Q: The target is a transglutaminase-like domain-containing protein from Bacteria candidate phyla, possibly just one domain of it: MKINFEEDGDTYLSPMIVLEQGICHCAEGAILAALALRVNGWPPLLMDLKTNKNDVDHVVAVFQRFGKWGAISKTNHAVLRYREPIYDSPRELAMSYFHEYFDDRGRKNLRSFSRPLNLKIFDHRGWMTTRKEVDYIPEYLDKIKHFSILTKQQIRNLRKADQIEIAAGKLVEWERGHRERIFGDKIKNKLNF

The starting design is a 63-residue minibinder: MDPFDDSSDEELRRFLLSKLREAIRNLRQNGGNSSGSELFIEFLIELLEIISPKDDDDDDFFR

Predicted complex (target, then binder):
């Protein structure tokens, strides 16, 4: 499942430009959330989640409160949203997404998570306000250390998500009337409620 | 120039608050024809809640 899809394709606008345009996809939203965390005294941390395609797939802003990890993410999907700061580690936080992370056919495809990346390393590039694209951020996220969450044996034995789980994963917020009518009717009819 | 020195941290916080409120206001004025705006507005409100103190009257503004 490609979570950061937008109609205009993949752009990497700074938080300032995102706010001016009033739209973003998940990576841009995570960068904006990291800025919000920073101005409130938290380090501006990102975490990347990769699928079996080994590309940057979903980017979340991560934070610690009361010694526990939480996450803020922008996504159209109903099931991959905010994570309360209740997780003991970045791995535990990443695993909180696992069972809801699958493609359109229900094949569970989350494979790894990155170490948290502090965006302060890019301060000299003006990542918060630049009018240039900040594509160097996802490029760097792609290259930093990721930690596998499954063994090869576990991958071979994964069960597909059930039809009701797939239907729930397809419940997304797009433009009103376009997505809700299509998915709502199909889900209701398919599940024979 | 780095816009984020110590005095600019508080100025940046106020600036970001102002920009978030402006973005929400613009989306509400224009969002009658775009349901995607409601999702982004909710995200922006979550960010406001993170950077506003709990006792800040601004929390009551967007709730």
């Amino acid at each position: 499942m490609k979570i950061n899809f937008e109609e205009d394709g993949d752009t990497y606008l700074s938080p300032m430009i995102v706010l001016e345009q009033g739209i973003c996809h998940c990576a841009e939203g995570a960068i904006l959330a990291a800025l919000a965390l920073r101005v409130n005294g938290w380090p501006p941390l990102l975490m990347d989640l990769k699928t079996n395609k080994n590309d940057v797939d979903h980017v979340v802003a991560v934070f610690q409160r009361f010694g526990k990890w939480g996450a803020i993410s922008k996504t159209n999907h109903a099931v991959l949203r905010y994570r309360e700061p209740i997780y003991d580690s970045p791995r535990e936080l990443a695993m909180s997404y696992f069972h809801e992370y699958f493609d359109d056919r229900g094949r569970k495809n989350l494979r790894s998570f990155s170490r948290p990346l502090n965006l302060k390393i890019f301060d000299h590039r003006g990542w918060m306000t630049t009018r240039k694209e900040v594509d160097y951020i996802p490029e760097y996220l792609d290259k930093i250390k990721h930690f596998s969450i499954l063994t090869k044996q576990q991958i071979r034995n994964l069960r597909k998500a059930d039809q009701i789980e797939i239907a729930a994963g397809k419940l997304v917020e797009w433009e009103r009337g376009h997505r809700e009518r299509i998915f709502g009717d199909k889900i209701k009819n398919k599940l024979n409620f | 120039m780095d816009p984020f020195d110590d005095s600019s941290d508080e100025e940046l916080r106020r600036f970001l608050l102002s920009k978030l409120r402006e973005a929400i206001r613009n989306l509400r004025q224009n969002g009658g024809n775009s349901s995607g705006s409601e999702l982004f507005i909710e995200f922006l409100i979550e960010l406001l809640e993170i950077i506003s103190p709990k006792d800040d009257d601004d929390d009551d503004f967007f709730r």

How does it sit?

A: Two helices form a mostly hydrophobic interface. In the first, binder L16 rests against target L35, A36 and V39. In the second, binder F40 covers target G22, I23 and C24, F43 meets target G29 and K74, and L47 lies on target L32, A33 and A36. All structures and binding outcomes here are predictions, with no measured affinities behind them.

Q: With that design as the template, what do the binder substitutions A23L, L44A and I50V do?

A: They are predicted to weaken binding. L23 reaches target G22 and V50 adds target L37 and W42, but A44 gives up light contact with target L19 and L32, and the binder moves. No single cause stands out.

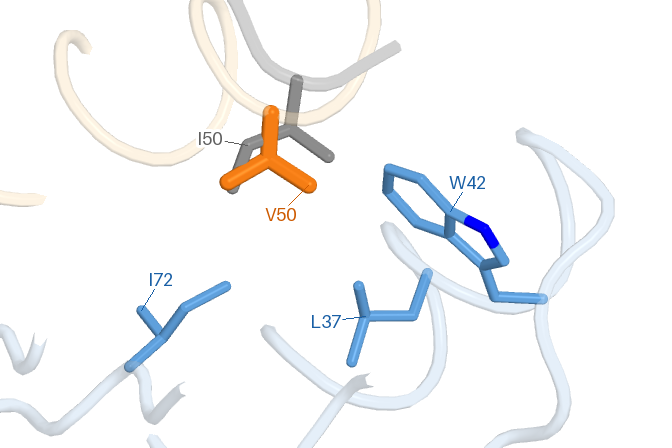
I50V near target L37, W42 and I72, with the old side chain gray, the new one orange and target residues blue. Throughout, dashed lines are the polar contacts of just the one model drawn; the text goes by what most predictions agree on, which may be fewer bonds.

Q: What about F15L and I50T?

A: Predicted binding is about unchanged. L15 still meets target M16, while T50 loses target N40 and I72. As the binder resettles, its F40 trades target G22 and I23 for G29, A33 and S73, perhaps compensating.

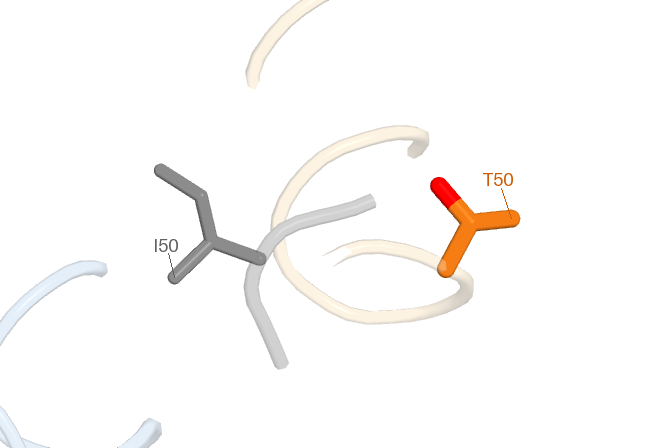
I50T, with the old binder overlaid on the new pose and no target residue near enough to draw.

Q: And F4L, L39V and F43P?

A: This is expected to be a much weaker binder, with no reliable placement. F43P is a plausible cause: it removes the ring against target G29 and K74 and puts proline inside a helix.

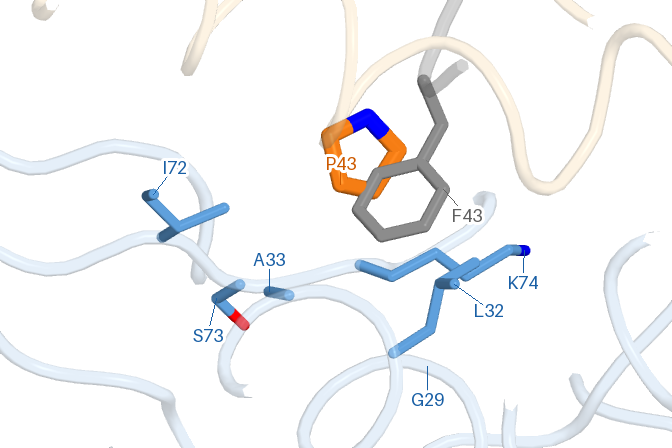
F43P beside target G29, A33 and K74.

Q: How do F15L, L47K and I51L fare?

A: They are predicted to weaken binding greatly, leaving the binder's position uncertain. L47K probably matters most, putting a charge where leucine meets nonpolar target L32, A33 and A36.

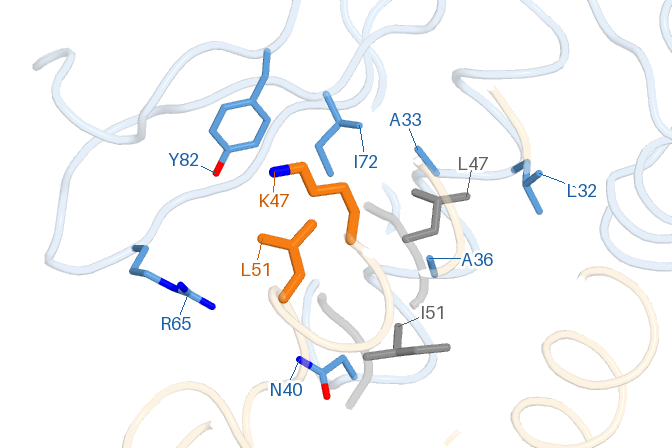
L47K and I51L overlaid on the earlier pose, near target L32, A33 and A36.

Q: What happens with L39N and E46L?

A: The pair is predicted to strengthen binding and becomes the template. Where leucine only leaned on target N76 and E173, N39 hydrogen-bonds to target N76, R81 and the T75 backbone, and its own backbone bonds to target E173. L46 finds target R81 and Y82, where glutamate had no lasting partner. Binder E42 also gains a salt bridge to target R81. Either substitution could contribute.

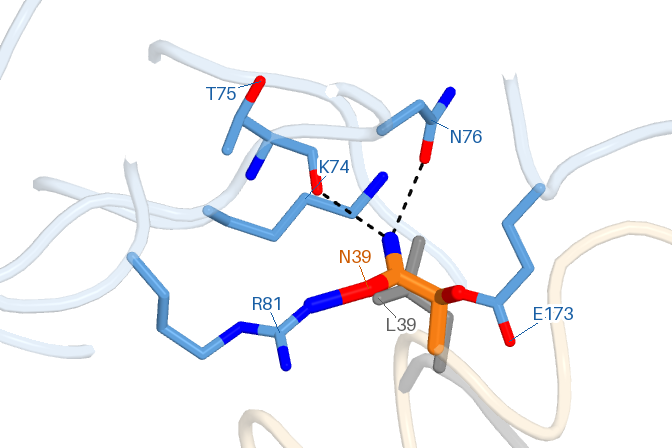
L39N among target T75, N76, R81 and E173.

Q: What do S35P and N39M do?

A: The result is expected to be a weaker binder. M39 merely touches target N76, losing asparagine's hydrogen bonds. P35 exchanges a hydrogen bond to the target W174 backbone for contact with target H178. The polar losses likely explain it.

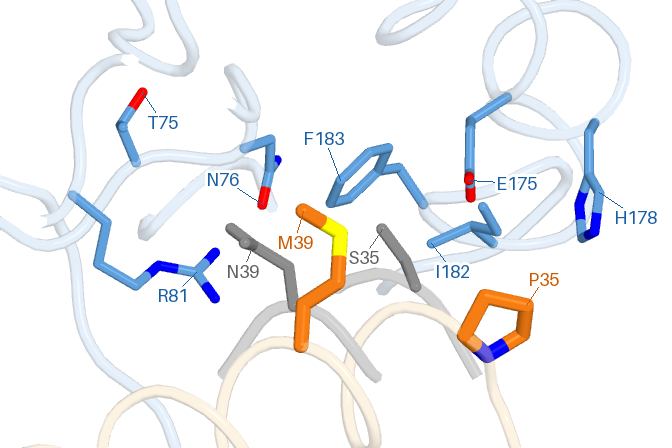
N39M and S35P near target N76, R81 and H178.

Q: And F15L, E38Q and N39D?

A: This variant is expected to be a stronger binder and takes over as the template. D39 replaces the hydrogen bonds with salt bridges to target K74 and R81. L15 keeps target M16, and Q38 loses a faint contact with target E173. Matching an acid to two basic residues seems the likeliest benefit, though it is not isolated.

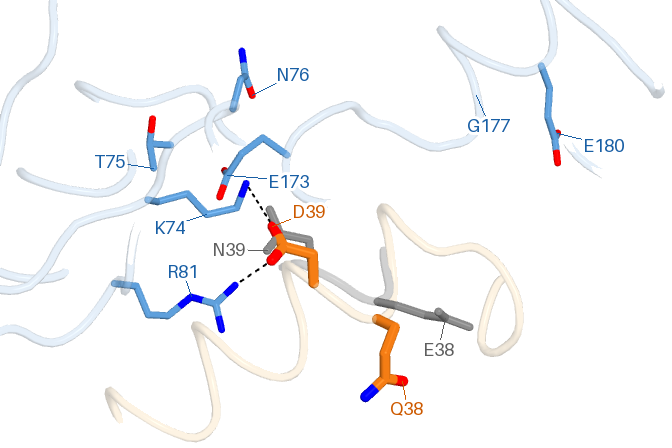
N39D and E38Q near target K74, R81 and E173.

Q: What about D56K and F61W?

A: Binding is expected to stay much the same, so the template stands. Both lie in the binder's tail and hold no lasting target contact before or after.

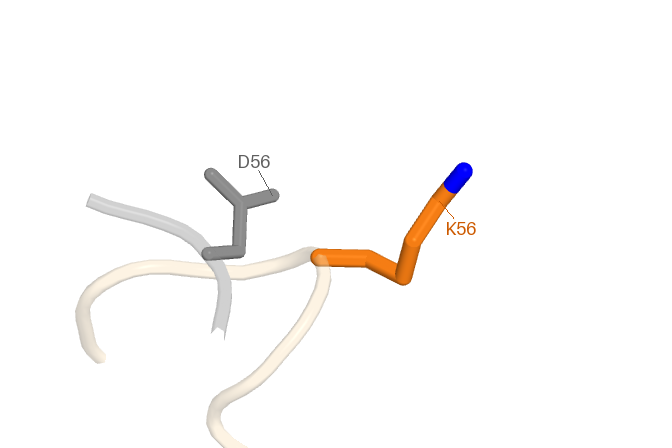
D56K, with the old binder overlaid on the new pose and no target residue within drawing range.

Q: And P53A with F61W?

A: Little changes in predicted binding. A53, like the proline, has no partner, but W61 now nestles against target W42, F63, R65 and Y82. Those contacts are absent when F61W accompanies D56K, so they may be undependable.

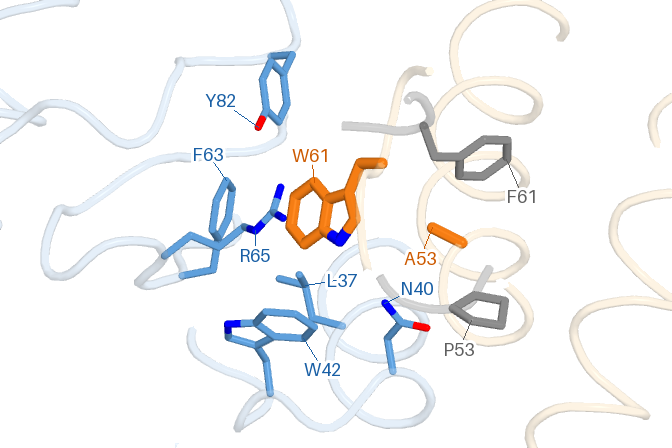
F61W and P53A near target W42, F63, R65 and Y82.

Q: How do L20F and L47Y fare?

A: They are predicted to weaken binding sharply. The binder sits differently: F20 spreads from target L19 onto L32, L35 and A36, while Y47 leaves leucine's patch for target Y82. The rings may be too bulky for the original fit.

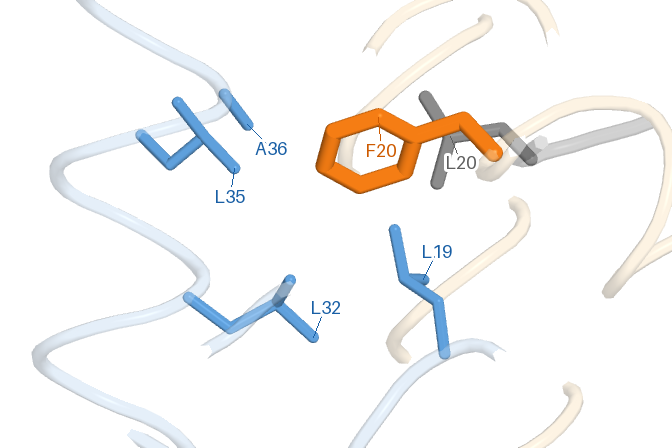
L20F against target L19, L32, L35 and A36.

Q: What comes of F43D, L44N and S52D?

A: A far weaker binder is expected. D43 forms a salt bridge with target K74 but loses the ring's contacts with target G29, S73 and R81. N44 leaves target L19, D52 finds no partner, and the binder slides. One charge pair apparently cannot replace that nonpolar surface.

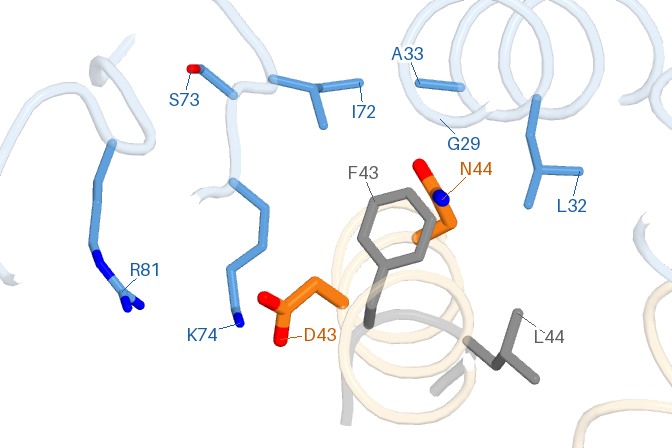
F43D and L44N near target G29, S73, K74 and R81.

Q: What about F40Y, I51M and F62Y?

A: Predicted binding holds roughly level. Y40 keeps phenylalanine's contacts and adds target K74, M51 keeps target A36 but loses V39, and Y62 stays unengaged. Gains and losses may balance.

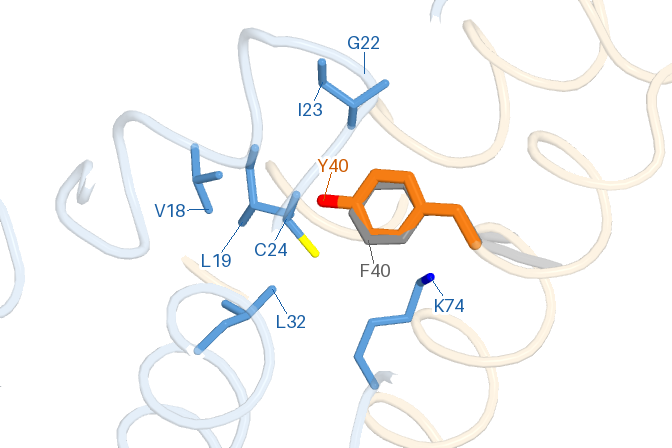
F40Y beside target G22, I23, C24 and K74.

Q: And G36Y, L46R and S52L?

A: These are predicted to weaken binding substantially. R46 loses leucine's contacts with target R81 and Y82, possibly repelled by that arginine. Y36 only grazes target G22, L52 adds nothing, and the binder moves, its F43 also leaving target R81.

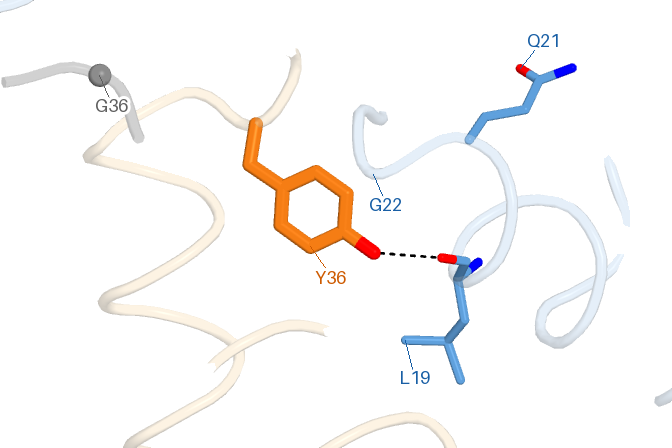
G36Y near target L19, Q21 and G22, with the old binder overlaid on the new pose.

Q: What do L27K, L46P and K54N do?

A: The variant is expected to be a weaker binder. K27 keeps target G22 and adds a hydrogen bond to its backbone, while position 54 remains unengaged. P46 loses target R81 and Y82 and may distort the helix, making it the likelier cause.

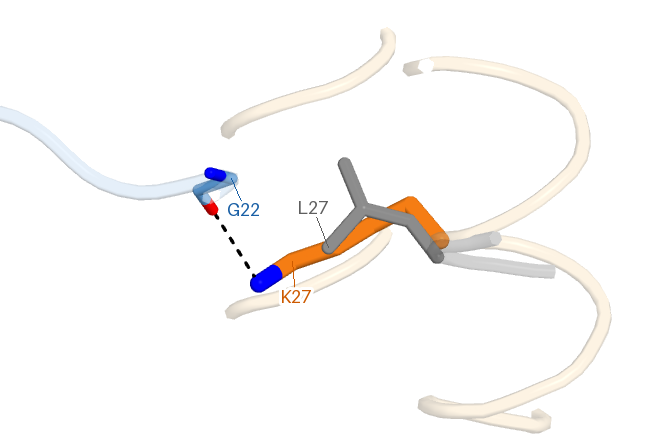
L27K next to target G22.

Q: How about I50D and F62Y?

A: Together they are predicted to weaken binding severely. D50 loses the backbone hydrogen bond to target N40 and the contact with target I72, and the binder is displaced. Since F62Y is tolerated in an earlier step, a charge beside this largely nonpolar patch is the probable trouble.

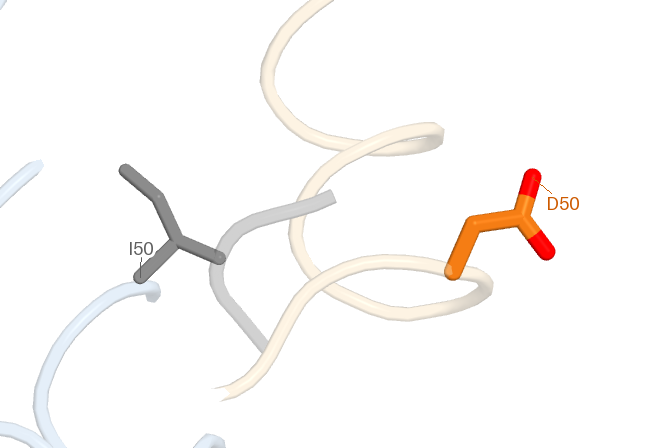
I50D, with the old binder overlaid on the new pose and no target residue close enough to show.

Q: And F40Y with F62K?

A: No real change in binding is predicted. Y40 again adds target K74 to phenylalanine's contacts, and K62 makes none. Either ring seems to suit position 40.

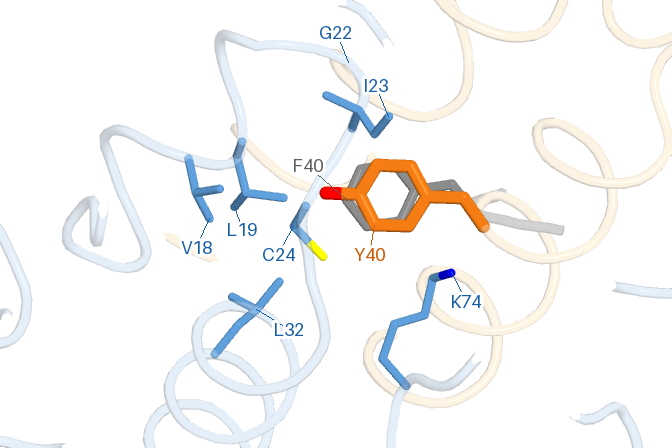
F40Y near target G22, I23, C24 and K74.

Q: What happens with S35P and E49R?

A: Expected binding stays similar. Position 35 swaps target R176 for E175, and position 49 remains unengaged. This points to N39M in the earlier step containing S35P, although the template differs.

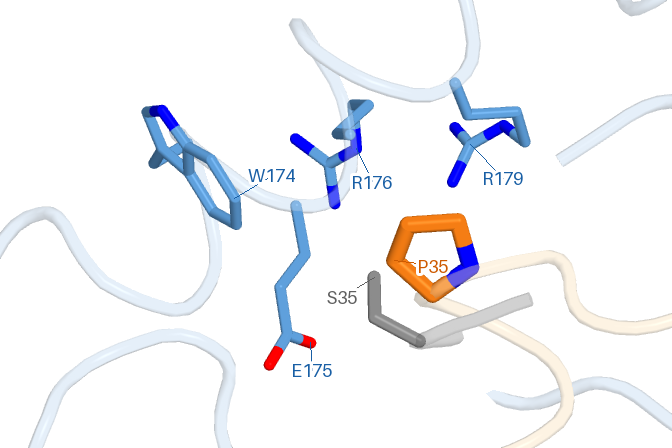
S35P near target E175 and R176.

Q: What about L12G, L27Q and I50V?

A: Predicted binding is about the same. G12 loses most contact with target L35, V39 and M128, and Q27 only brushes target G22. V50 keeps its backbone bond to target N40 but trades target I72 for A36 and L37. The binder resettles, its F4 reaching target M16 and L35, which may compensate.

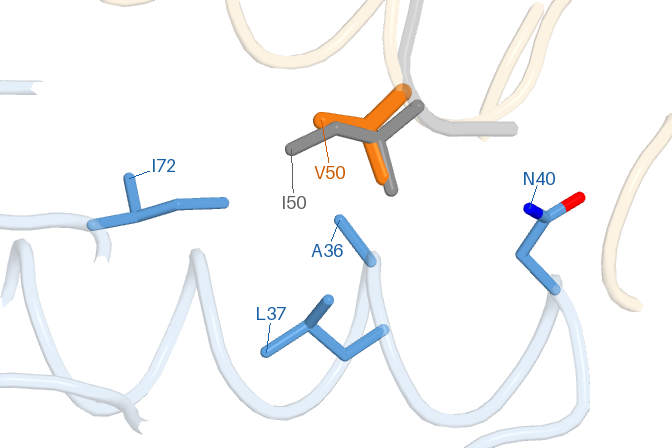
I50V near target A36, L37, N40 and I72.

Q: Which design is best overall?

A: The template carrying F15L, E38Q, L39D and E46L relative to the start. It is expected to be a much stronger binder than the starting design, and its interface is confidently predicted: MDPFDDSSDEELRRLLLSKLREAIRNLRQNGGNSSGSQDFIEFLILLLEIISPKDDDDDDFFR

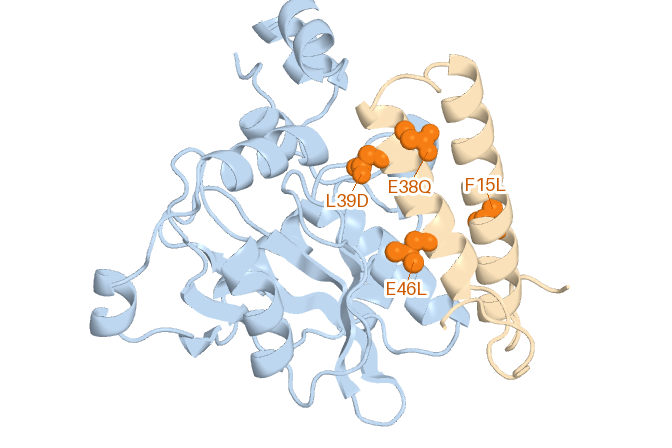
The final complex, with the target pale blue, the binder pale orange and side chains differing from the start as orange spheres.

Q: What does this target want from a binder?

A: The predictions favor a hydrophobic core with an acidic edge. On the binder's second helix, that means aspartate at 39 for target K74 and R81, phenylalanine or tyrosine at 40, phenylalanine at 43, and leucine at 46 for target R81 and Y82. Leucine at 47 suits target L32, A33 and A36, with uncharged side chains at 50 and 51. On the first helix, leucines at 16 and 20 cover the target's nonpolar surface from M16 and L19 to V39.

The predictions disfavor variants with charges at 43, 46, 47 or 50, proline at 43 or 46, or rings at both 20 and 47, and tail substitutions offer no clear gain. Because substitutions come in groups, each position's preference remains an inference.